# Side-chain changes in a minibinder against a HEPN domain-containing protein

The target was a HEPN domain-containing protein from Terriglobia.

Target sequence: MAFADELLDLARRIASLDGVNPQQASLRRAVSTAYYALFHLAIGEATANWSQSELRPLLGRVFEHGKMKQACSRLLGGKSDIPPFEKRATPEDHLRAVAKAFVQAQEQREDADDADYDVAAPWSRGQVEAQIESVADAFRSWTAIRGRPDAQEFLVLLLGPKQRRGQA

Starting binder: SKKKIKELKEKIRELHIEILLEQVSYQKLVEKTGASPEDRKEYEDFIKSKEEEVDKLLIKLKKELEK

The two are predicted to dock like this:
């Protein structure tokens, strides 16, 4: 089981940790853990082929959360309507699902982790479970297209390449 | 030292982008026309050379992080 899958499973366990009386600390950690599952899915895929496996974690530290969010937002291009998994017919449909989940998960993680802003409405278990399912749905779309050139180009975008001259 | 860490990360990122782009280009060549033994050799040599360069930078990065 890959580390990203372990994190997604952990997010689910944290969300239900407190039984019938969920605590905000647990729910907020589940939200941030779900984001990190998606983050590690991306960097795990980008580094999976590296010959020296012991150096892969260091290679992963080059990824920047802000550049990744920006790349995902650009890929969406203002389109937020994502069809259900069964109706995602093209690699672009799957990539938009992944990109939307990434932007949403990062924004939700920021809200969950912000110690300086705790006046926001509390998280419900239902909201947390929906967020975790959004990430799980993105995992399914990624699995459907992983290894294709479109998916590899997406990983390049997440690293934040500089704008090429003549593309303006 | 933090400046050096940032510079190393930027160079590693640039090289990693080059590697991933070459992988995409090669995959498209294989799908469109197939790859000759010569095409495969050129690709493998490029990847090996670039990975070795990144490995050296990663070792330097590891040392800087341990300071």

All structures and binding effects described here were computed, not observed in an experiment.

## Helix 1 and its neighbors on the target

The first variant was L20Q, at a binder leucine in helix 1 that rested against the target's Val156. If tested, it was predicted to come out far behind the starting design. Gln20 still touched Val156 and hydrogen-bonded to the backbone of target Ala46, but binder Arg13 lost contact with target Val62, and binder Asp55 with target Gln52. In these surroundings, the new bond perhaps could not repay the cost of burying a polar amide.

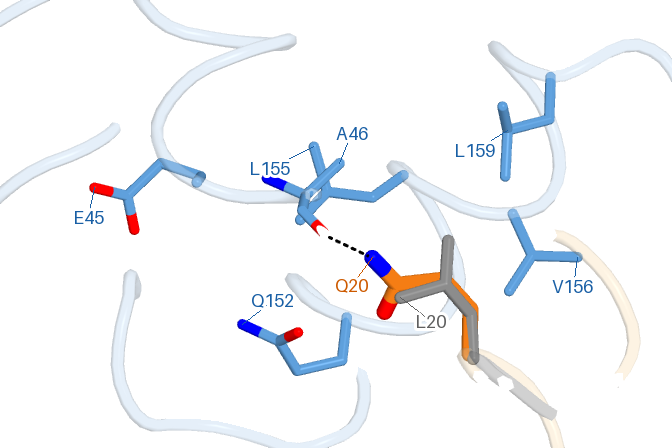
L20Q near target Ala46, Leu155 and Val156, with the old side chain gray, the new one orange and target residues blue. These views use one predicted model apiece and draw its polar contacts as dashes; the text goes by what most predictions agree on, which may be fewer bonds.

E14D shortened a helix 1 glutamate that only grazed the target's Lys162. After this change, the binder showed about the same predicted affinity. Asp14 was just as marginal a contact, so side-chain length probably mattered little here. The starting sequence remained the working design.

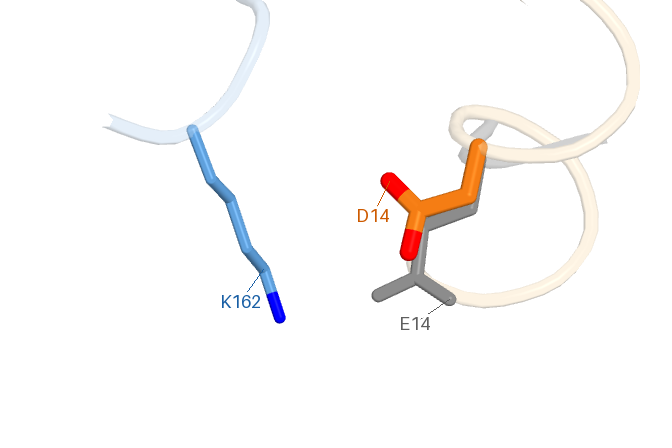
E14D beside target Lys162.

L21S and Q23R came together in helix 1, where Leu21 lay against target Val156 and Gln23 brushed target Gln152. Applied to the working design, the pair favored binding in the model, and both changes were carried forward. Ser21 hardly reached Val156, and Arg23 made only glancing contact with target Asn49. Those contacts did not explain the gain, and neither change could be credited alone.

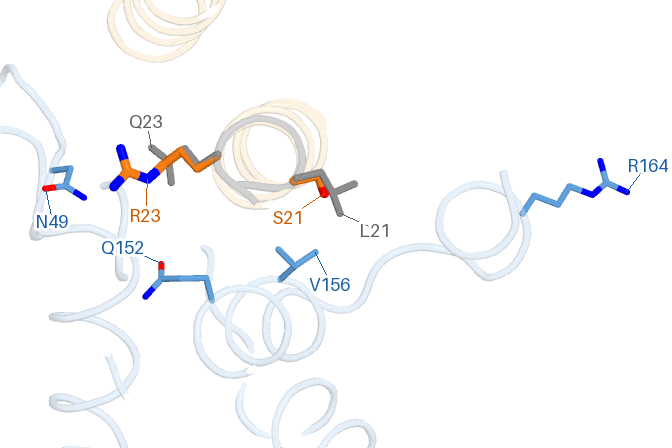
L21S and Q23R with target Asn49, Gln152, Val156 and Arg164.

I19Q replaced a binder isoleucine that leaned on the target's Trp50. For the modelled complex, this was a roughly affinity-neutral change, and it was not kept. Gln19 also lay against Trp50, suggesting that its methylene groups could cover that part of the ring adequately.

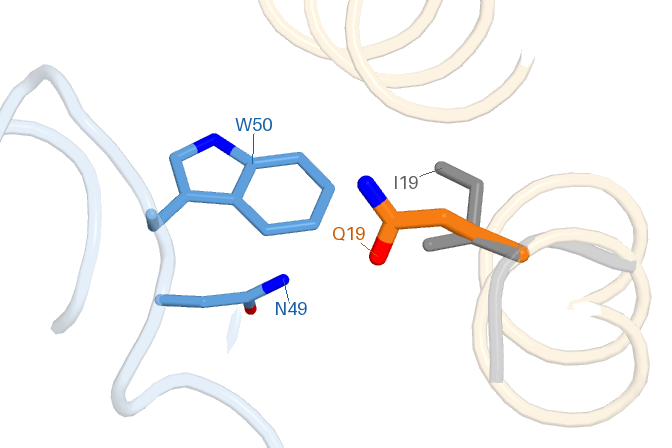
I19Q next to target Asn49 and Trp50.

K9E reversed the charge of a helix 1 lysine that skimmed target Arg61 and Val62. Predicted binding was essentially unaffected, so Lys9 stayed. Glu9 formed a salt bridge with Arg61, while binder Arg13 lost contact with target Lys67 and binder His16 with target Leu59. These shifts may have cancelled out, and an exposed salt bridge often earns little because water competes for both charges.

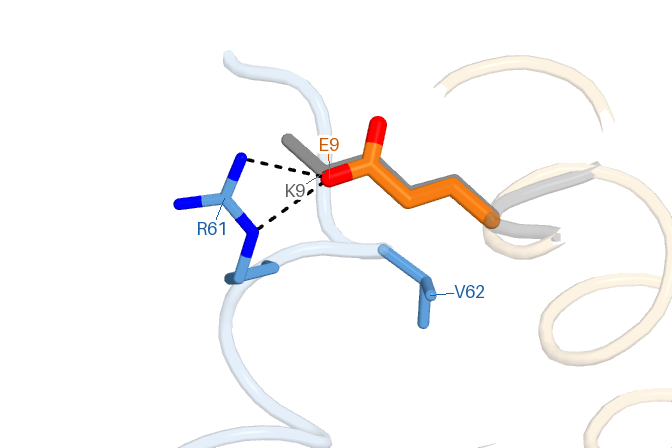
K9E facing target Arg61 and Val62.

L20Q was then made in the working design containing Ser21 and Arg23, where Leu20 touched the target's Leu155. Were this binder to take on the change, the expected result would be an improvement in binding, and the variant became the working design. Gln20 hydrogen-bonded to target Asn49 as well as the Ala46 backbone. Nearby, binder His16 gave up its own bond to Ala46 and gained contact with target Trp50.

The same change had thus given opposite results in backgrounds differing only at positions 21 and 23. Those neighbors plausibly let the amide reach Asn49 and satisfy more of its hydrogen-bonding capacity.

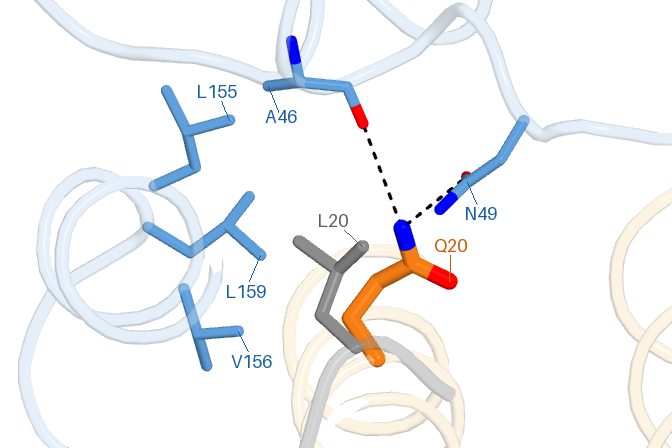
L20Q among target Ala46, Asn49, Leu155, Val156 and Leu159.

## Helix 2 and the polar contacts of helix 1

E53Q removed a charge from a helix 2 position with no lasting contact with the target. In a test, it was expected to come out about level with the working design, and it was not retained. Gln53 also stayed clear of the target, which probably explained the indifference.

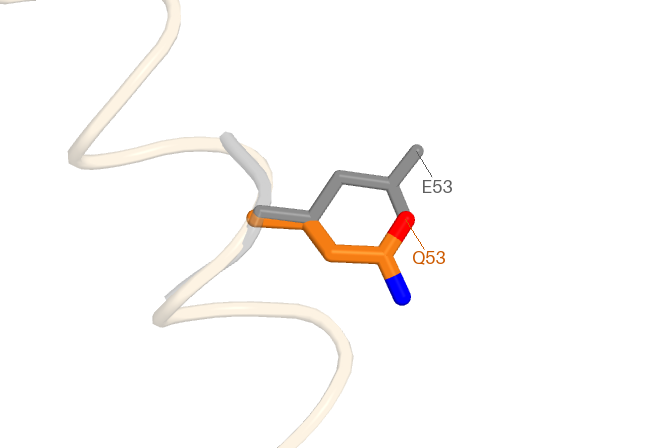
E53Q, with no target residue close enough to be drawn.

The next variant combined R13K and S21K. Binder Arg13 had touched target Val62 and Leu159 and hydrogen-bonded to the backbone of Leu159 and Pro161, despite sitting near the positive Lys67. Ser21 had only brushed target Val156. After both changes, the binder showed a large predicted loss in affinity, and they were dropped.

Lys13 made a salt bridge with target Glu64 but lost the backbone bonds. Lys21 settled against Val156, and binder Gln20 lost its bonds to target Ala46 and Asn49. Lysine may have been a poor substitute for arginine's broad hydrogen-bonding group, or the bulk at position 21 may have displaced Gln20.

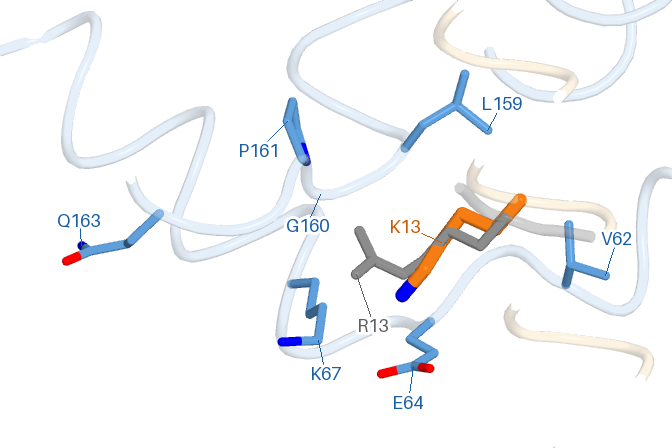
R13K near target Val62, Glu64, Lys67, Leu159 and Pro161.

K60E reversed a charge on helix 2, at a lysine that did not consistently touch the target. Applied to the working design, it was computed to be about binding-neutral and was left out. Glu60 found no partner either, so the charge was probably too remote to matter.

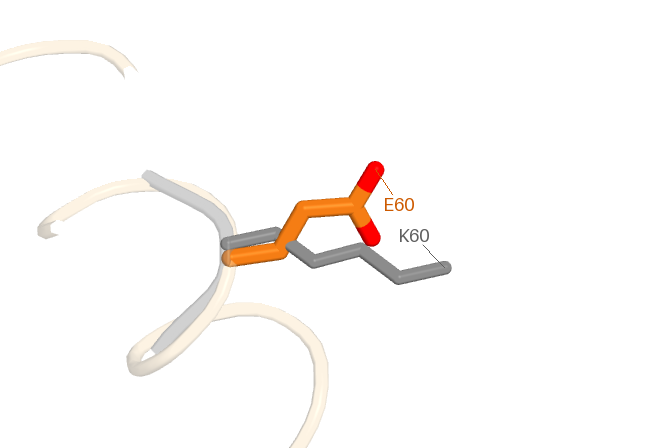
K60E, with no target residue within drawing range.

E10Q and V54L altered both helices. In this working design, Glu10 formed a salt bridge with target Lys67, and Val54 sat against target Trp50. In the modelled complex, the pair was strongly affinity-reducing and was discarded. Gln10 no longer engaged the target. Leu54 still touched Trp50, but binder His16 lost contact with that ring. Either the missing salt bridge or crowding by the larger leucine could have been responsible.

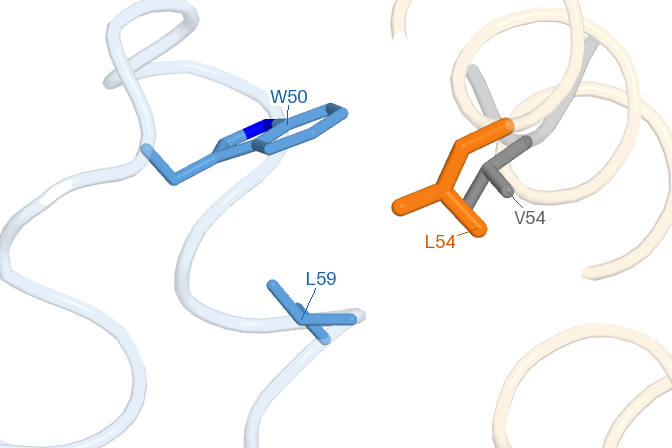
V54L beside target Trp50 and Leu59.

## The hydrophobic pocket and target Asn49

H16L was paired with L61G. Binder His16 occupied a pocket lined by target Trp50, Leu59, Phe63 and Leu159, while binder Leu61, on helix 2, touched target Leu58. Predicted binding suffered badly, and neither change was kept. Leu16 reached the same pocket residues, but Gly61 made no contact, and binder Gln20 and Arg23 lost their hydrogen bonds to target Asn49. Leucine may have fitted less well than a flat ring, and glycine may have destabilized helix 2.

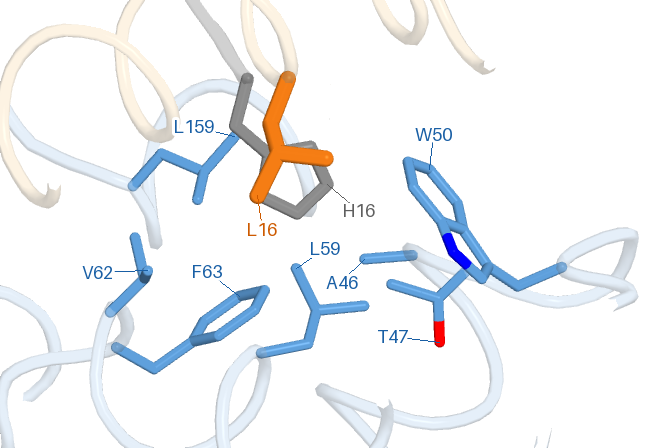
H16L surrounded by target Trp50, Leu59, Phe63 and Leu159.

R23E changed a binder arginine that by now lay along target Asn49 and hydrogen-bonded to its backbone. Were the binder to take on this change, the predicted result would be a large loss of binding, so Arg23 stayed. The model could not place this variant reliably, leaving no contacts to interpret. One possible reason was that glutamate cannot donate a hydrogen bond to a backbone carbonyl as arginine can.

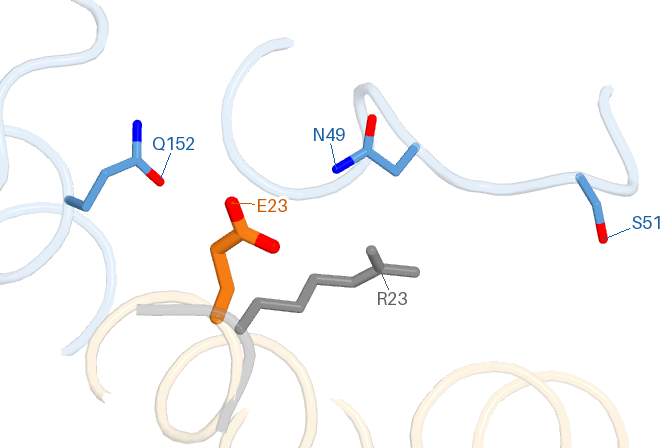
R23E near target Asn49, Ser51 and Gln152.

H16F altered only the binder histidine nestled among target Trp50, Leu59, Phe63 and Leu159. If tested, it was predicted to come out ahead of the working design, and it was carried forward. Phe16 kept those neighbors and also reached target Thr47, while binder Arg13 regained a hydrogen bond to the backbone of target Gly160. A larger, nonpolar ring probably filled this greasy pocket better, without burying histidine's polar nitrogens.

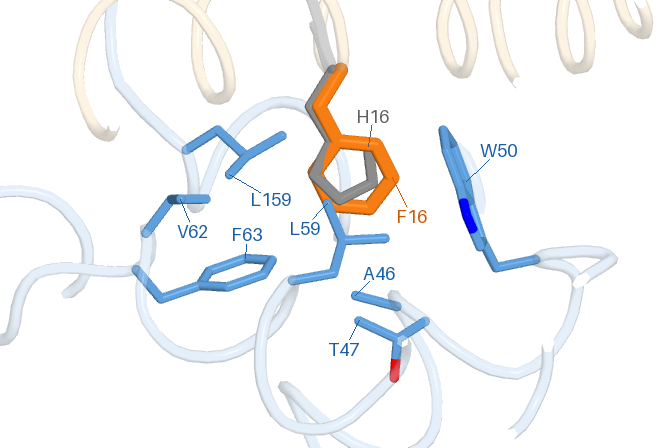
H16F among target Thr47, Trp50, Leu59, Phe63 and Leu159.

## The target's Leu159 loop and the pocket beside it

R13M and E51N came next. Binder Arg13 touched target Val62, Lys67 and Leu159 and hydrogen-bonded to the backbone from Leu159 through Pro161. Glu51, on helix 2, lay against target Trp50 and bonded to both the side chain and backbone of Ser51. After these changes, the binder showed a steep fall in computed affinity, and both were dropped.

Met13 touched target Val62, Phe63 and Leu159 but made no hydrogen bonds. Asn51 stayed against Trp50 and traded Ser51 for the Asn49 backbone. Polar anchors had changed on both helices, so either could have caused the fall.

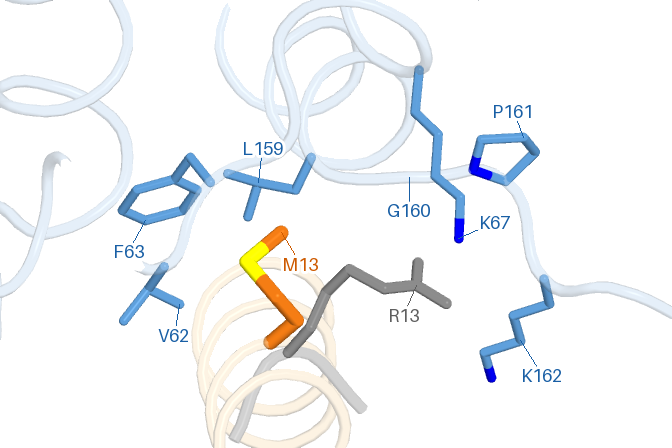
R13M with target Val62, Phe63, Leu159, Gly160 and Pro161.

R13H and F16S changed the binder arginine holding that loop and the phenylalanine filling the pocket. Applied to the working design, they strongly disfavored binding in the model and were not kept. His13 touched target Phe63 and, along the loop, bonded only to the Leu159 backbone. Ser16 touched only target Trp50 and Phe63. A shorter reach and a partly emptied pocket were both plausible causes.

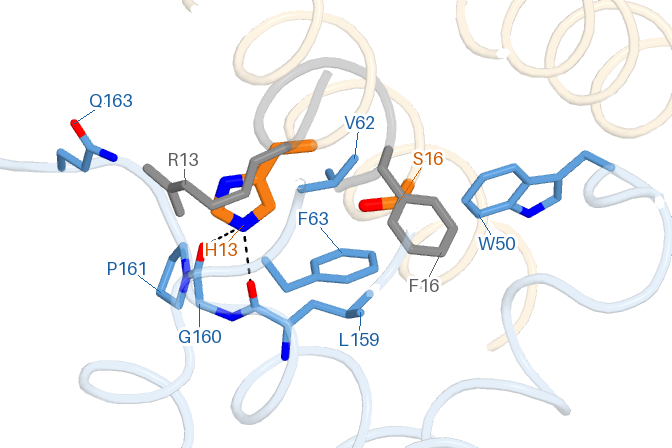
R13H and F16S near target Trp50, Val62, Phe63 and Leu159.

E14W and I17Y put aromatic residues on helix 1, where Glu14 grazed target Lys162 and Gln163, and Ile17 rested on target Leu159 and Lys162. For the modelled complex, the variant was about affinity-neutral, and the working design stood. Trp14 lay against Lys162, and Tyr17 added target Val156 to the isoleucine's contacts. This edge of the site seemed to accommodate bulk without rewarding it.

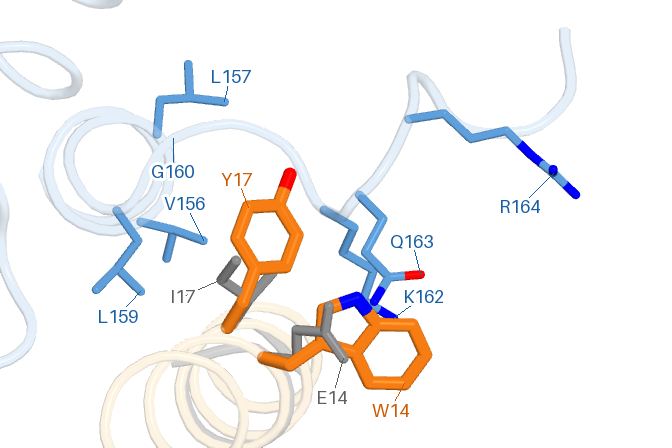
I17Y and E14W beside target Val156, Leu159, Lys162 and Gln163.

F16I replaced the binder ring that touched target Thr47, Trp50, Leu59, Phe63 and Leu159. Predicted binding suffered heavily, and Phe16 was retained. Ile16 reached only Leu59 and Leu159, losing Thr47 and both aromatic neighbors. Because this change came alone, it suggested that hydrophobicity was not enough and that the pocket needed a ring's shape and reach.

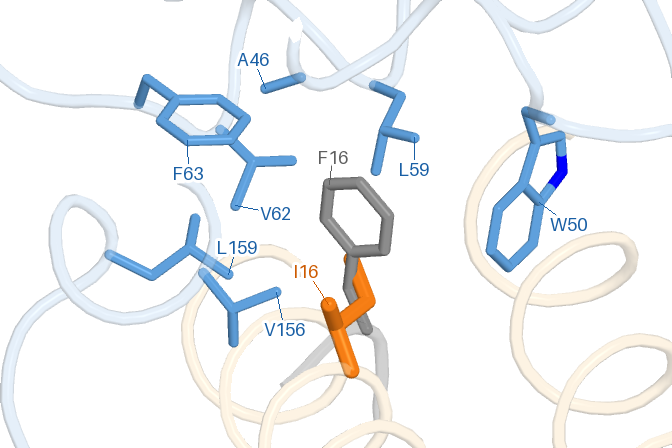
F16I among target Trp50, Leu59, Phe63 and Leu159.

F16L was combined with E51I, changing the same pocket ring and the binder glutamate that touched target Trp50 and bonded to Ser51. Were the binder to take on both, the expected result would be a large loss of binding, and they were dropped. Leu16 kept the pocket contacts except Thr47. Ile51 lay against target Asn49 and Trp50 but could not hydrogen-bond to Ser51. Poorer filling and lost bonds may both have contributed.

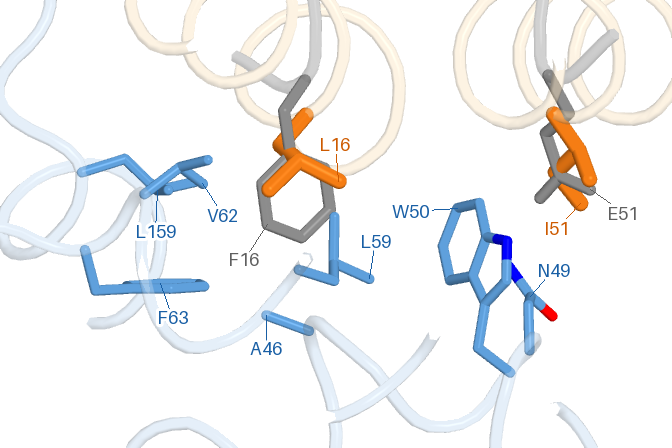
F16L and E51I near target Asn49, Trp50, Leu59, Phe63 and Leu159.

## The whole interface

The best design carried H16F, L20Q, L21S and Q23R. Its predicted binding was far better than that of the starting design, and its interface was modelled with confidence.

Final binder: SKKKIKELKEKIRELFIEIQSERVSYQKLVEKTGASPEDRKEYEDFIKSKEEEVDKLLIKLKKELEK

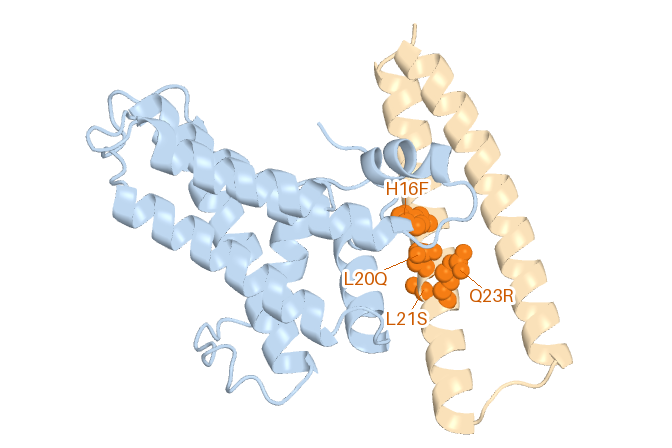
The final complex, with the target pale blue, the binder pale orange and side chains that differ from the start as orange spheres.

The predictions favored an aromatic ring at binder position 16, in the target pocket formed by Trp50, Leu59, Phe63 and Leu159. Phenylalanine did best, and isoleucine did much worse. Beside it, they favored Gln20 and Arg23 as hydrogen-bonding partners for target Asn49, although glutamine helped only once Ser21 and Arg23 were present. Glutamate at position 23 was strongly disfavored.

They also supported keeping binder Arg13 against the target's Leu159 to Pro161 backbone and binder Glu51 against target Ser51. Every variant replacing either fared much worse, though each carried a second change. The same caution applied to keeping binder Glu10, Ser21, Val54 and Leu61.

Binder Val54, Asp55 and Leu58 covered the target's Trp50, Leu55 and Leu58 patch, and binder Val24, Gln27, Lys28 and Glu31 met the stretch from Gly147 to Glu153, but none was varied alone. Positions 9, 14, 17, 19, 53 and 60 tolerated the changes tried without gain. Overall, the predictions favored a well-filled aromatic pocket flanked by hydrogen bonds to the target's loops, and gave no reason to add charge pairs or bulk at the rim.